Reading an antibody interface with a PqqD family chaperone

The starting design is an antibody Fv that sits with its heavy-chain CDR3 loop between a strand and a helix of its target, a lasso peptide biosynthesis PqqD family chaperone. All structures and binding outcomes here are computed, not measured.

Target sequence: MITQQSVVTIAPDRLASELEGEMVVLDLKSGAYYGLNEVGTDIWKAIEEPKSVSEVIEIVVTKYDVEKEQCKQDTIALLQELEATGLIEVKDAAMA

Starting design: VH: EVKLEESGGGLVQPGGSLKLSCAASGFSIGLYSMSWVRQTPDKRLELVAATFEGGSKTYYPDSVKGRFTISRDRAKNTLYLQMSSLKSEDTAMYYCTRESVIAPYTFAYWGQGTLVTVSA VL: DIVMTQSQKFMSTSVGDRVTVTCKASQNVGNKLAWYQQKPGQSPKGLIYSASNRASGVPDRFIGSGSGTDFTLTISNVQSGDLAEYFCQQYSSLPFTFGAGTKLELK

Modelled complex:
């Protein structure tokens, strides 16, 4: 379960390239290509070094015109989608 | 649990105006590109308005430019399409759509649509 | 504008068959090509993105392929539930444009 204290990192064996503000990620294991939208790109860049979910939420709140409590929920849901796709890994805070 | 629910369609005379609404739930409209796509009676699909992340960038095709305005109300988590100077060729089912984080600029989520009929 | 051409408006098939729907772009769109399925009385549903990636919940029998200007959607082992209209869409440049659709019908 993803919580605000969880730590997120980029999954291994992903190649990313940024062209004119568009992030493209290749999954080397499956050969699948993914684009990332603007918020997904901002998150990807932010977690090139491991970050807590609360740190990611602050980055999103700072840039986007969303209410903070709703932003927490939406950021967690977005991270769940990235995890389910295999693009990121999420670790419990107790393991940090 | 992404849900998009359009409303506001109806019968309108040529030259008239109509405002469509799309109530969004399961996400904040401010985090995603969103669009209105219409389907005419012959089943053809056409993008008629898009707003990109942050809401500061919009797109309209020439067929509706100057007549349609896309907007957001973040407090109501609702996307709008204000339509004016309506023509018979604007008769269509109007769909609200959202991109996916991993497939930007696609129409990953669709509402059920709201019908606009422009007829004398 | 990039014109997306689906040369077949209708295709007849039988349950268990293999069908291929084609889509041609007037300009190179790379792999920025999506496919949508629309069943009678329903809104369109995302099927394929990035030319070959299946959307969540889409069965393995739906296979997207191609790049550049020539794209296909292949449906193997056609089921009665696959009888729908299929649209391709490019998202390489604005306006994002759709093909006119190919309706798959049962023989």

Numbering is sequential along each chain. H: and L: mark the binder's heavy and light chains, and unprefixed residues belong to the target.

In CDR-H3, H:Val101 and H:Ile102 form backbone hydrogen bonds with Asn37 and Gly35, while H:Glu99 bonds to Asn37 and H:Ser100 to Glu81. H:Ser28 bonds to Asp74, H:Leu31 rests against Tyr64, and H:Glu53 lies beside Glu38. Salt bridges join H:Arg74 to Asp65 and L:Lys32 to Glu22. Each mutant is built from and compared with the template, meaning the best design so far.

Q: What is the impact of H:Glu99Ser + H:Val101Thr on binding strength?

A: Predicted binding strength decreases sharply. In the template, H:Glu99 bonds to Asn37 and H:Val101 nestles against Leu78 and Leu82. The mutant cannot be placed reliably, so its contacts are unknown, though a polar threonine may suit those leucines poorly.

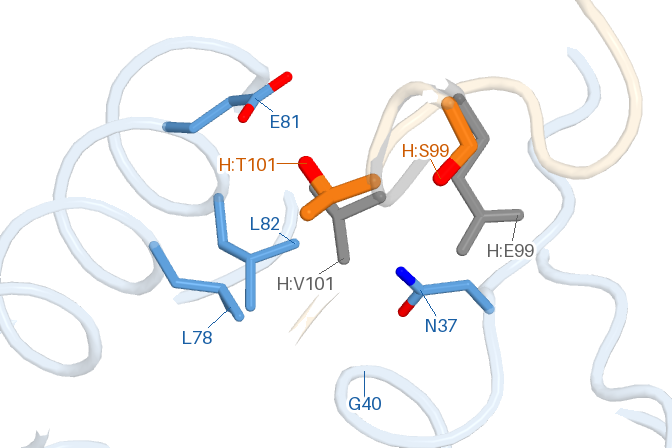
H:Glu99Ser + H:Val101Thr is laid onto the template's pose near Asn37, Leu78 and Leu82, with old side chains gray, new ones orange and target residues blue. The close-ups each come from a single predicted structure, whose polar contacts are dashed; the text goes by what most predictions agree on, which may be fewer bonds.

Q: Is binding preserved in the H:Tyr32Arg + H:Ser100Ala mutant?

A: No, it is predicted to be reduced. The tyrosine only grazes Asn37 and Leu78, whereas arginine leans on Leu78 and pairs with Glu81. Alanine gives up the serine's bond to Glu81, and H:Val101 loses its backbone bond to Asn37. The new salt bridge may not repay the disturbance to CDR-H3.

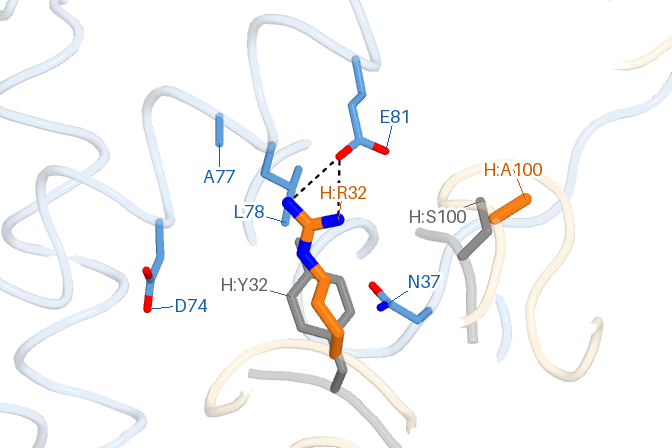
H:Tyr32Arg + H:Ser100Ala is shown with Asn37, Leu78 and Glu81.

Q: Does H:Ser28Tyr + H:Gly30Asn improve binding, or is it a liability?

A: It is a predicted liability. Tyrosine lies against Val66, Gln70 and Asp74 and keeps the backbone bond to Asp74, but the serine's side-chain bond disappears. Asparagine, like glycine, only brushes Tyr64 and Val66. Added bulk seems a poor substitute for a well-placed hydroxyl.

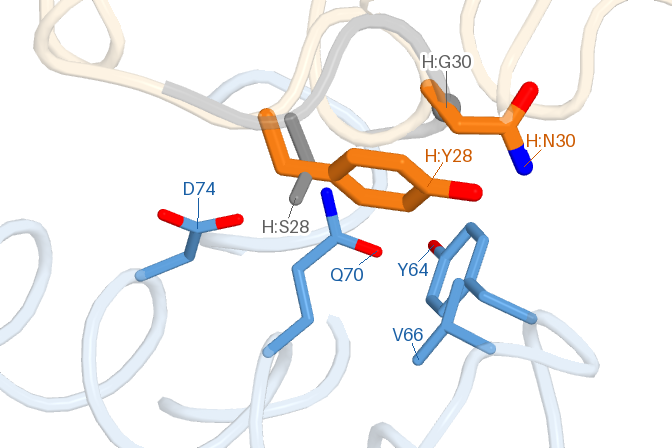
H:Ser28Tyr + H:Gly30Asn is shown with Tyr64, Val66, Gln70 and Asp74.

Q: Does H:Ser100Tyr + H:Tyr105Ile make a better or a worse binder?

A: A worse binder, as modelled. H:Tyr100 presses against Glu81 where serine makes a hydrogen bond, and neither residue at H:105 has a lasting contact. H:Arg74 also loses its bond to the Asp65 backbone, which suggests a shift in how the binder sits.

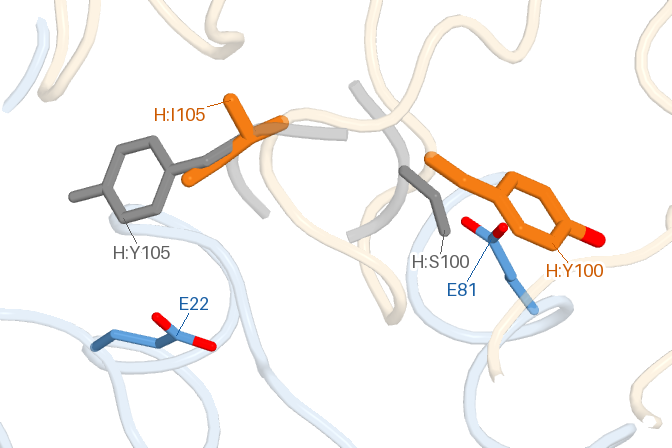
H:Ser100Tyr + H:Tyr105Ile is shown with Glu22 and Glu81.

Q: Is the effect of H:Glu99Leu + H:Ser100Gly on affinity enhancing, neutral or detrimental?

A: Detrimental, by prediction. Leucine cannot reproduce the glutamate's hydrogen bond to Asn37, and glycine drops the bond to Glu81. More distant bonds to the backbones of Asp65 and Tyr33 vanish too, perhaps because a looser CDR-H3 positions the binder less well.

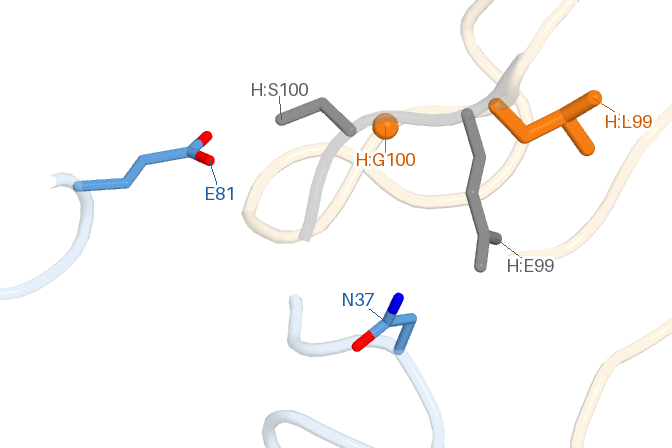
H:Glu99Leu + H:Ser100Gly is shown with Asn37 and Glu81.

Q: How does L:Lys32Arg + L:Asn53Met affect binding strength?

A: Computed binding strength decreases. Arginine keeps the salt bridge to Glu22, while methionine exchanges a hydrogen bond to the Tyr33 backbone for contact with Tyr34. That lost polar bond is a plausible cause, although neither replacement is tested alone.

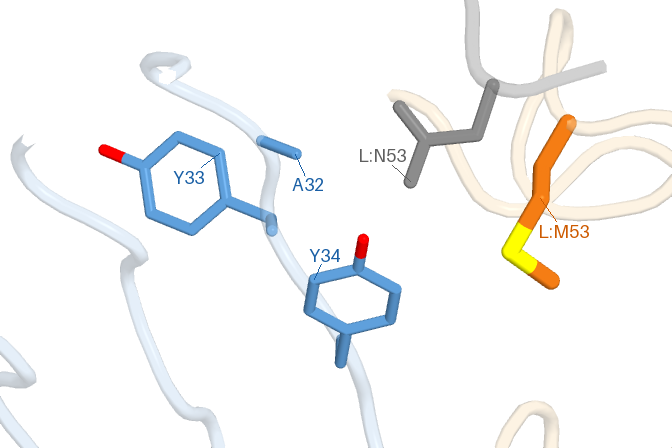
L:Asn53Met is shown with Ala32, Tyr33 and Tyr34.

Q: Is binding preserved with H:Phe27Tyr + H:Gly30Glu?

A: Yes, predicted binding is essentially preserved, and the template stays. Either aromatic ring only skims Asp74, while glutamate makes fuller contact with Val66 than glycine does. The bond from H:Ser100 to Glu81 is lost, a hint that it is dispensable.

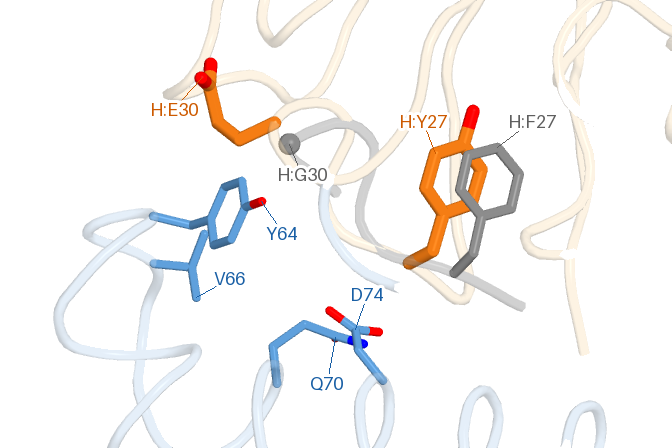
H:Phe27Tyr + H:Gly30Glu is shown with Val66, Gln70 and Asp74.

Q: Does H:Glu53Pro + H:Gly54Lys improve binding, or is it a liability?

A: It improves predicted binding, and this mutant becomes the template. Proline removes a negative charge beside Glu38 and fits against Glu38 and Tyr64. Where glycine has no lasting contact, lysine touches those same residues, bonds to Glu38 through its backbone and forms a salt bridge with Asp42. Both replacements appear to suit this acidic helix, so neither takes sole credit.

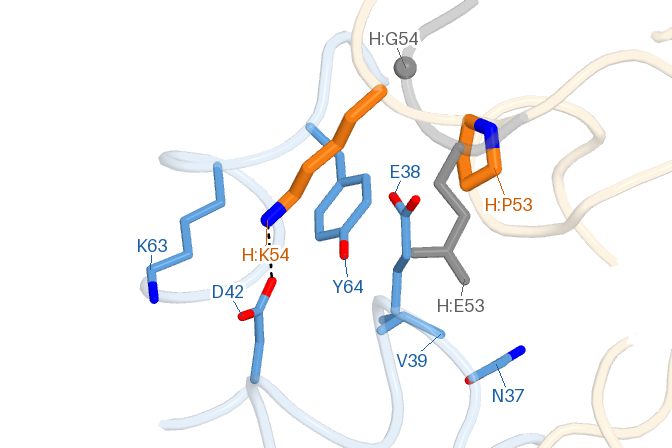
H:Glu53Pro + H:Gly54Lys is shown with Glu38, Asp42 and Tyr64.

Q: Would you expect a better or a worse binder from H:Pro53Asp + H:Pro104Leu?

A: The prediction is a worse binder. Aspartate puts negative charge back beside Glu38, and H:Lys54 switches its salt bridge from Asp42 to Glu38. Leucine keeps the proline's contacts with Leu36 and Asn37, reaches Glu22 and adds a backbone bond to Gly35. Renewed repulsion may outweigh these gains.

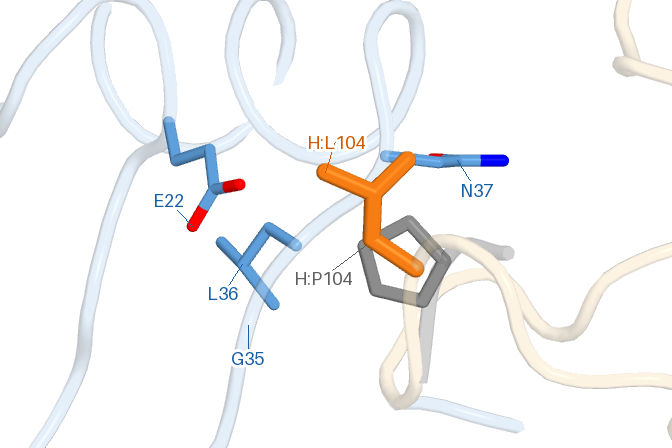
H:Pro104Leu is shown with Glu22, Gly35, Leu36 and Asn37.

Q: How would you classify H:Tyr32Arg + H:Ala103Pro: enhancing, neutral or detrimental?

A: Strongly detrimental to modelled affinity. Arginine again reaches Leu78 and Glu81, and proline, like alanine, hardly meets Gly35. Meanwhile H:Pro53 loses its contact with Glu38, and H:Lys54 its backbone bond there. The arginine or a stiffer CDR-H3 may pull CDR-H2 out of position.

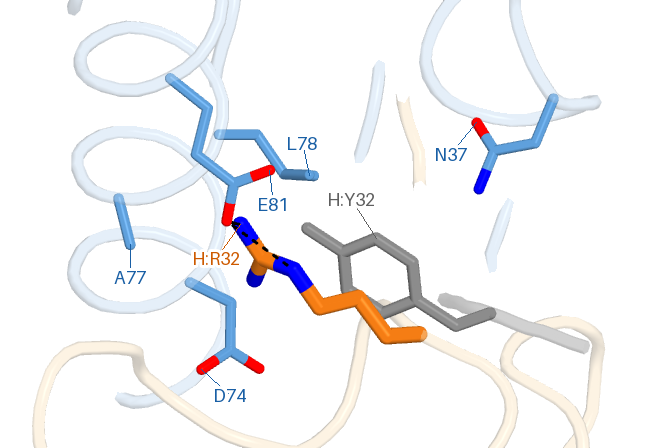
H:Tyr32Arg is shown with Asn37, Leu78 and Glu81.

Q: What does H:Leu31Met + H:Tyr32Arg do to binding strength?

A: Predicted strength falls steeply. Methionine keeps the leucine's contacts with Tyr64 and Val66 and adds Cys71 and Asp74, while arginine pairs with Asp74 and Glu81. H:Ile102, however, loses its backbone bond to Gly35. The contacts alone do not explain so large a fall, but removing H:Tyr32 again accompanies a loss.

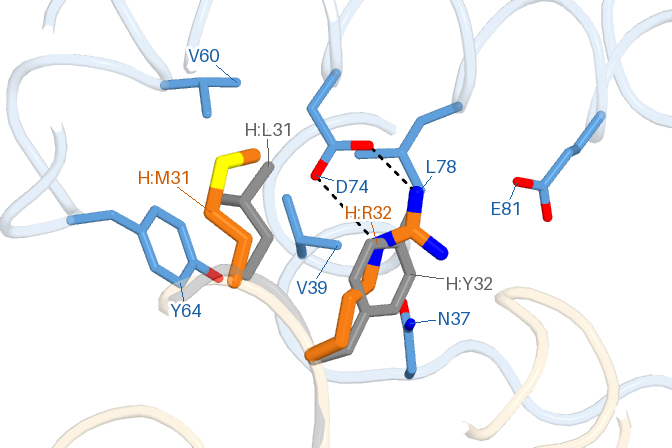
H:Leu31Met + H:Tyr32Arg is shown with Tyr64, Asp74, Leu78 and Glu81.

Q: Does the H:Ser28Asp + H:Ser100Tyr mutant preserve binding?

A: No, computed binding is greatly reduced. Aspartate replaces the serine's hydrogen bonds to Asp74 with a like charge, probably turning attraction into repulsion. H:Tyr100 gives up the bond to Glu81 and only grazes that helix, and contacts with Tyr64 and Val66 thin out as well.

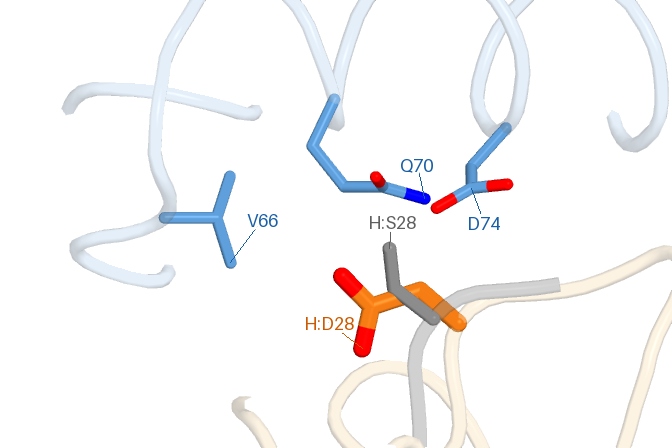
H:Ser28Asp is shown with Val66, Gln70 and Asp74.

Q: Is H:Tyr32Gly + L:Tyr49His an improvement or a liability?

A: It is a severe liability in the prediction. Glycine leaves H:32 without a lasting contact, and histidine scarcely reaches Tyr34, against which L:Tyr49 rests. The backbone bond from H:Ile102 to Gly35 also goes. Despite its light contact, the H:Tyr32 ring may support the neighbouring loops.

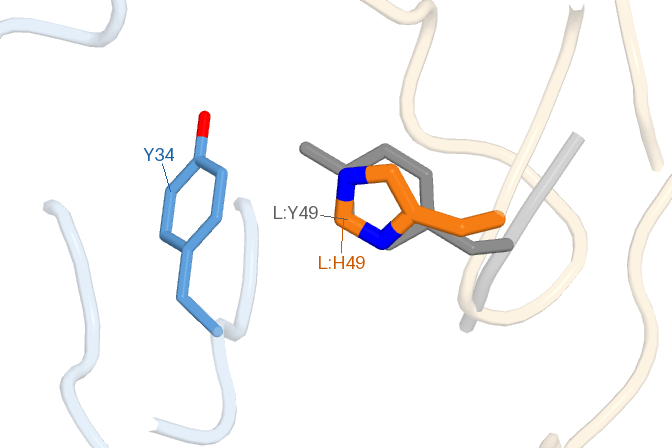
L:Tyr49His is shown with Tyr34.

Q: Does H:Ser100Asn + L:Tyr49Met turn the template into a better or a worse binder?

A: Neither; predicted binding stays comparable, and the template is kept. Asparagine loses the bond to Glu81, and methionine loses the contact with Tyr34. Neither interaction seems essential, which points suspicion toward H:Tyr32Gly in the previous mutant.

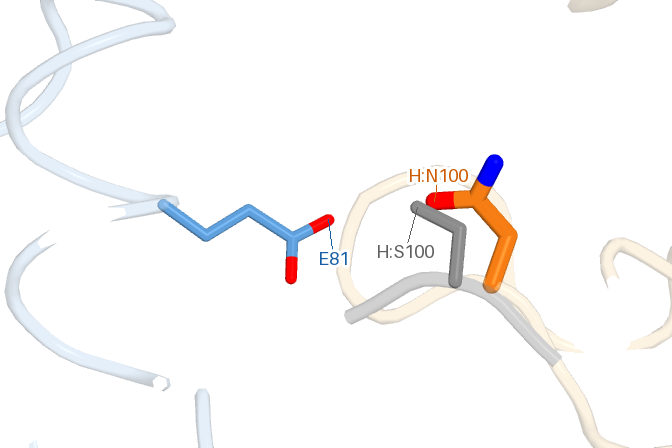
H:Ser100Asn is shown with Glu81.

Q: Is H:Glu99Leu + H:Val101Tyr enhancing, neutral or detrimental for affinity?

A: Strongly detrimental, as computed. Leucine again forfeits the bond to Asn37. Tyrosine keeps the valine's backbone bond and its contacts with Leu78 and Leu82, but touches Gly40 in place of Glu81, and L:Lys32 parts from Glu22. The ring may be too large to fit without displacing the binder.

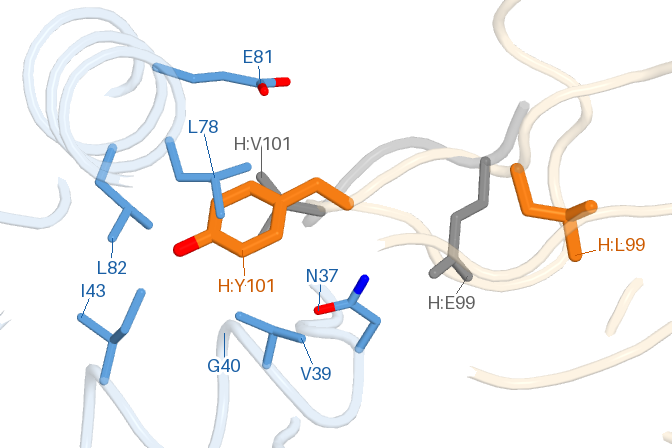
H:Glu99Leu + H:Val101Tyr is shown with Asn37, Gly40, Leu78 and Leu82.

Q: What is the impact of H:Ser28Thr + H:Tyr32Leu on binding strength?

A: Modelled strength decreases greatly. Threonine retains the bonds to Asp74 and leucine settles against Leu78, yet H:Pro53 leaves Glu38 and H:Ile102 loses its bond to Gly35. Mutants with charged, tiny and aliphatic residues at H:32 all fare poorly, consistent with a structural role for tyrosine.

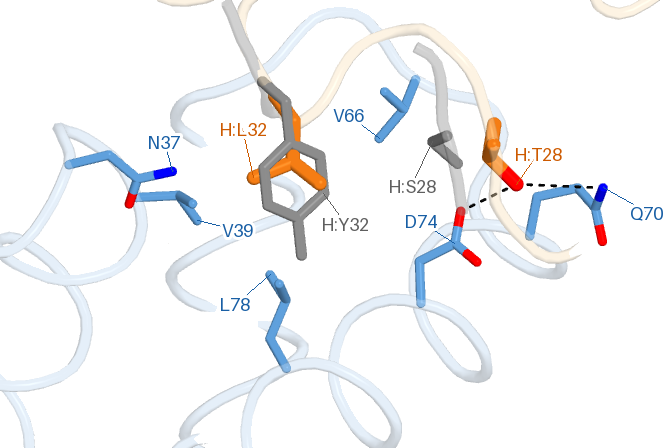
H:Ser28Thr + H:Tyr32Leu is shown with Gln70, Asp74 and Leu78.

Q: Is binding preserved in the H:Tyr105Leu + L:Asn31Trp mutant?

A: Preserved and improved, by prediction, so this becomes the template. Tryptophan trades the asparagine's hydrogen bond to Tyr33 for broad contact across Val24, Tyr33 and Tyr34, and L:Ser50 gains a bond to the Tyr33 backbone. Leucine gives up only a faint touch on Glu22. Covering the hydrophobic strand surface may explain the gain, which comes even though H:Ile102 loses its bond to Gly35.

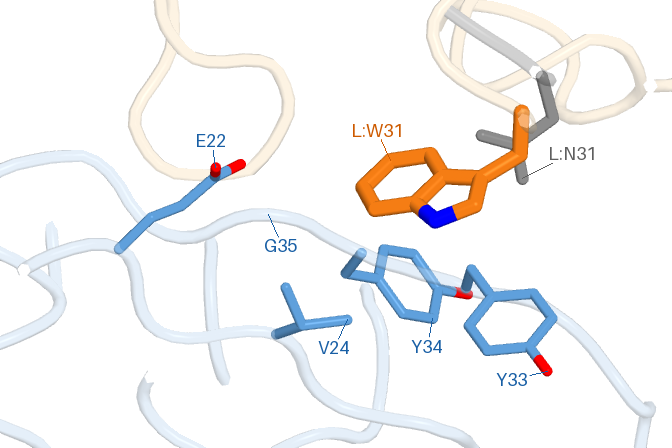
L:Asn31Trp is shown with Val24, Tyr33 and Tyr34.

Q: Does H:Ala103Gly + L:Tyr91Ser improve binding, or is it a liability?

A: It improves predicted binding and is carried forward. Where alanine only brushes Gly35, glycine forms a backbone hydrogen bond with it, perhaps because it can adopt a shape that suits the strand. H:Ser100 gains a backbone bond to Asn37 and H:Lys54 a salt bridge with Glu38, while H:Val101 and H:Pro104 shed some contact. Neither residue at L:91 engages the target, so any contribution there is probably indirect.

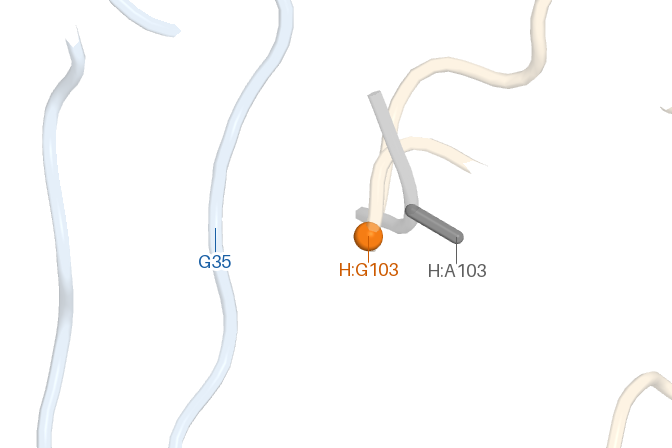
H:Ala103Gly is shown with Gly35.

This last mutant is the best design overall and is predicted to bind far better than the start, with a confidently modelled interface. It carries H:Glu53Pro + H:Gly54Lys + H:Ala103Gly + H:Tyr105Leu + L:Asn31Trp + L:Tyr91Ser.

Final design: VH: EVKLEESGGGLVQPGGSLKLSCAASGFSIGLYSMSWVRQTPDKRLELVAATFPKGSKTYYPDSVKGRFTISRDRAKNTLYLQMSSLKSEDTAMYYCTRESVIGPLTFAYWGQGTLVTVSA VL: DIVMTQSQKFMSTSVGDRVTVTCKASQNVGWKLAWYQQKPGQSPKGLIYSASNRASGVPDRFIGSGSGTDFTLTISNVQSGDLAEYFCQQSSSLPFTFGAGTKLELK

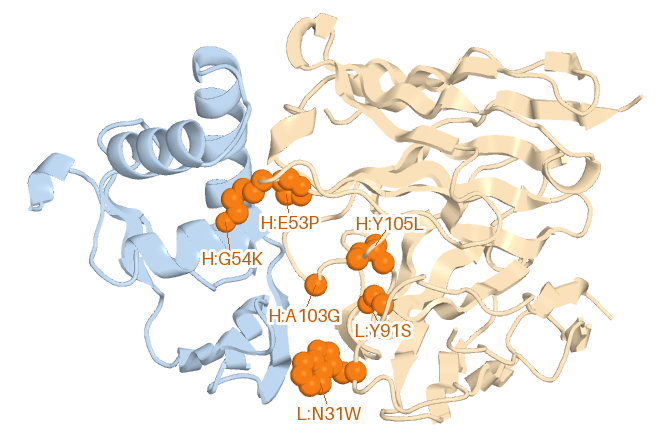
The whole final complex is shown with the target pale blue, the binder pale orange and side chains that differ from the start as orange spheres.

Because the replacements come in pairs, what this target wants at any single position is an inference. At the centre, the predictions favor a CDR-H3 whose backbone bonds to Gly35 and Asn37, with glutamate at H:99 for Asn37, compact hydrophobic residues at H:101 and H:102 for the helix bearing Leu78 and Leu82, and glycine at H:103.

Around it, they favor a small hydroxyl at H:28 for Asp74, leucine at H:31 for Tyr64 and Val66, and an uncharged proline at H:53. Positive side chains at H:54, H:74 and L:32 meet the target's acidic residues. A large aromatic at L:31 covers Val24, and asparagine at L:53 bonds to the Tyr33 backbone.

The predictions argue against acidic side chains beside Glu38 or Asp74, polar or bulky residues at H:101, tyrosine at H:100, and replacing H:Tyr32, even when the replacement offers a new salt bridge.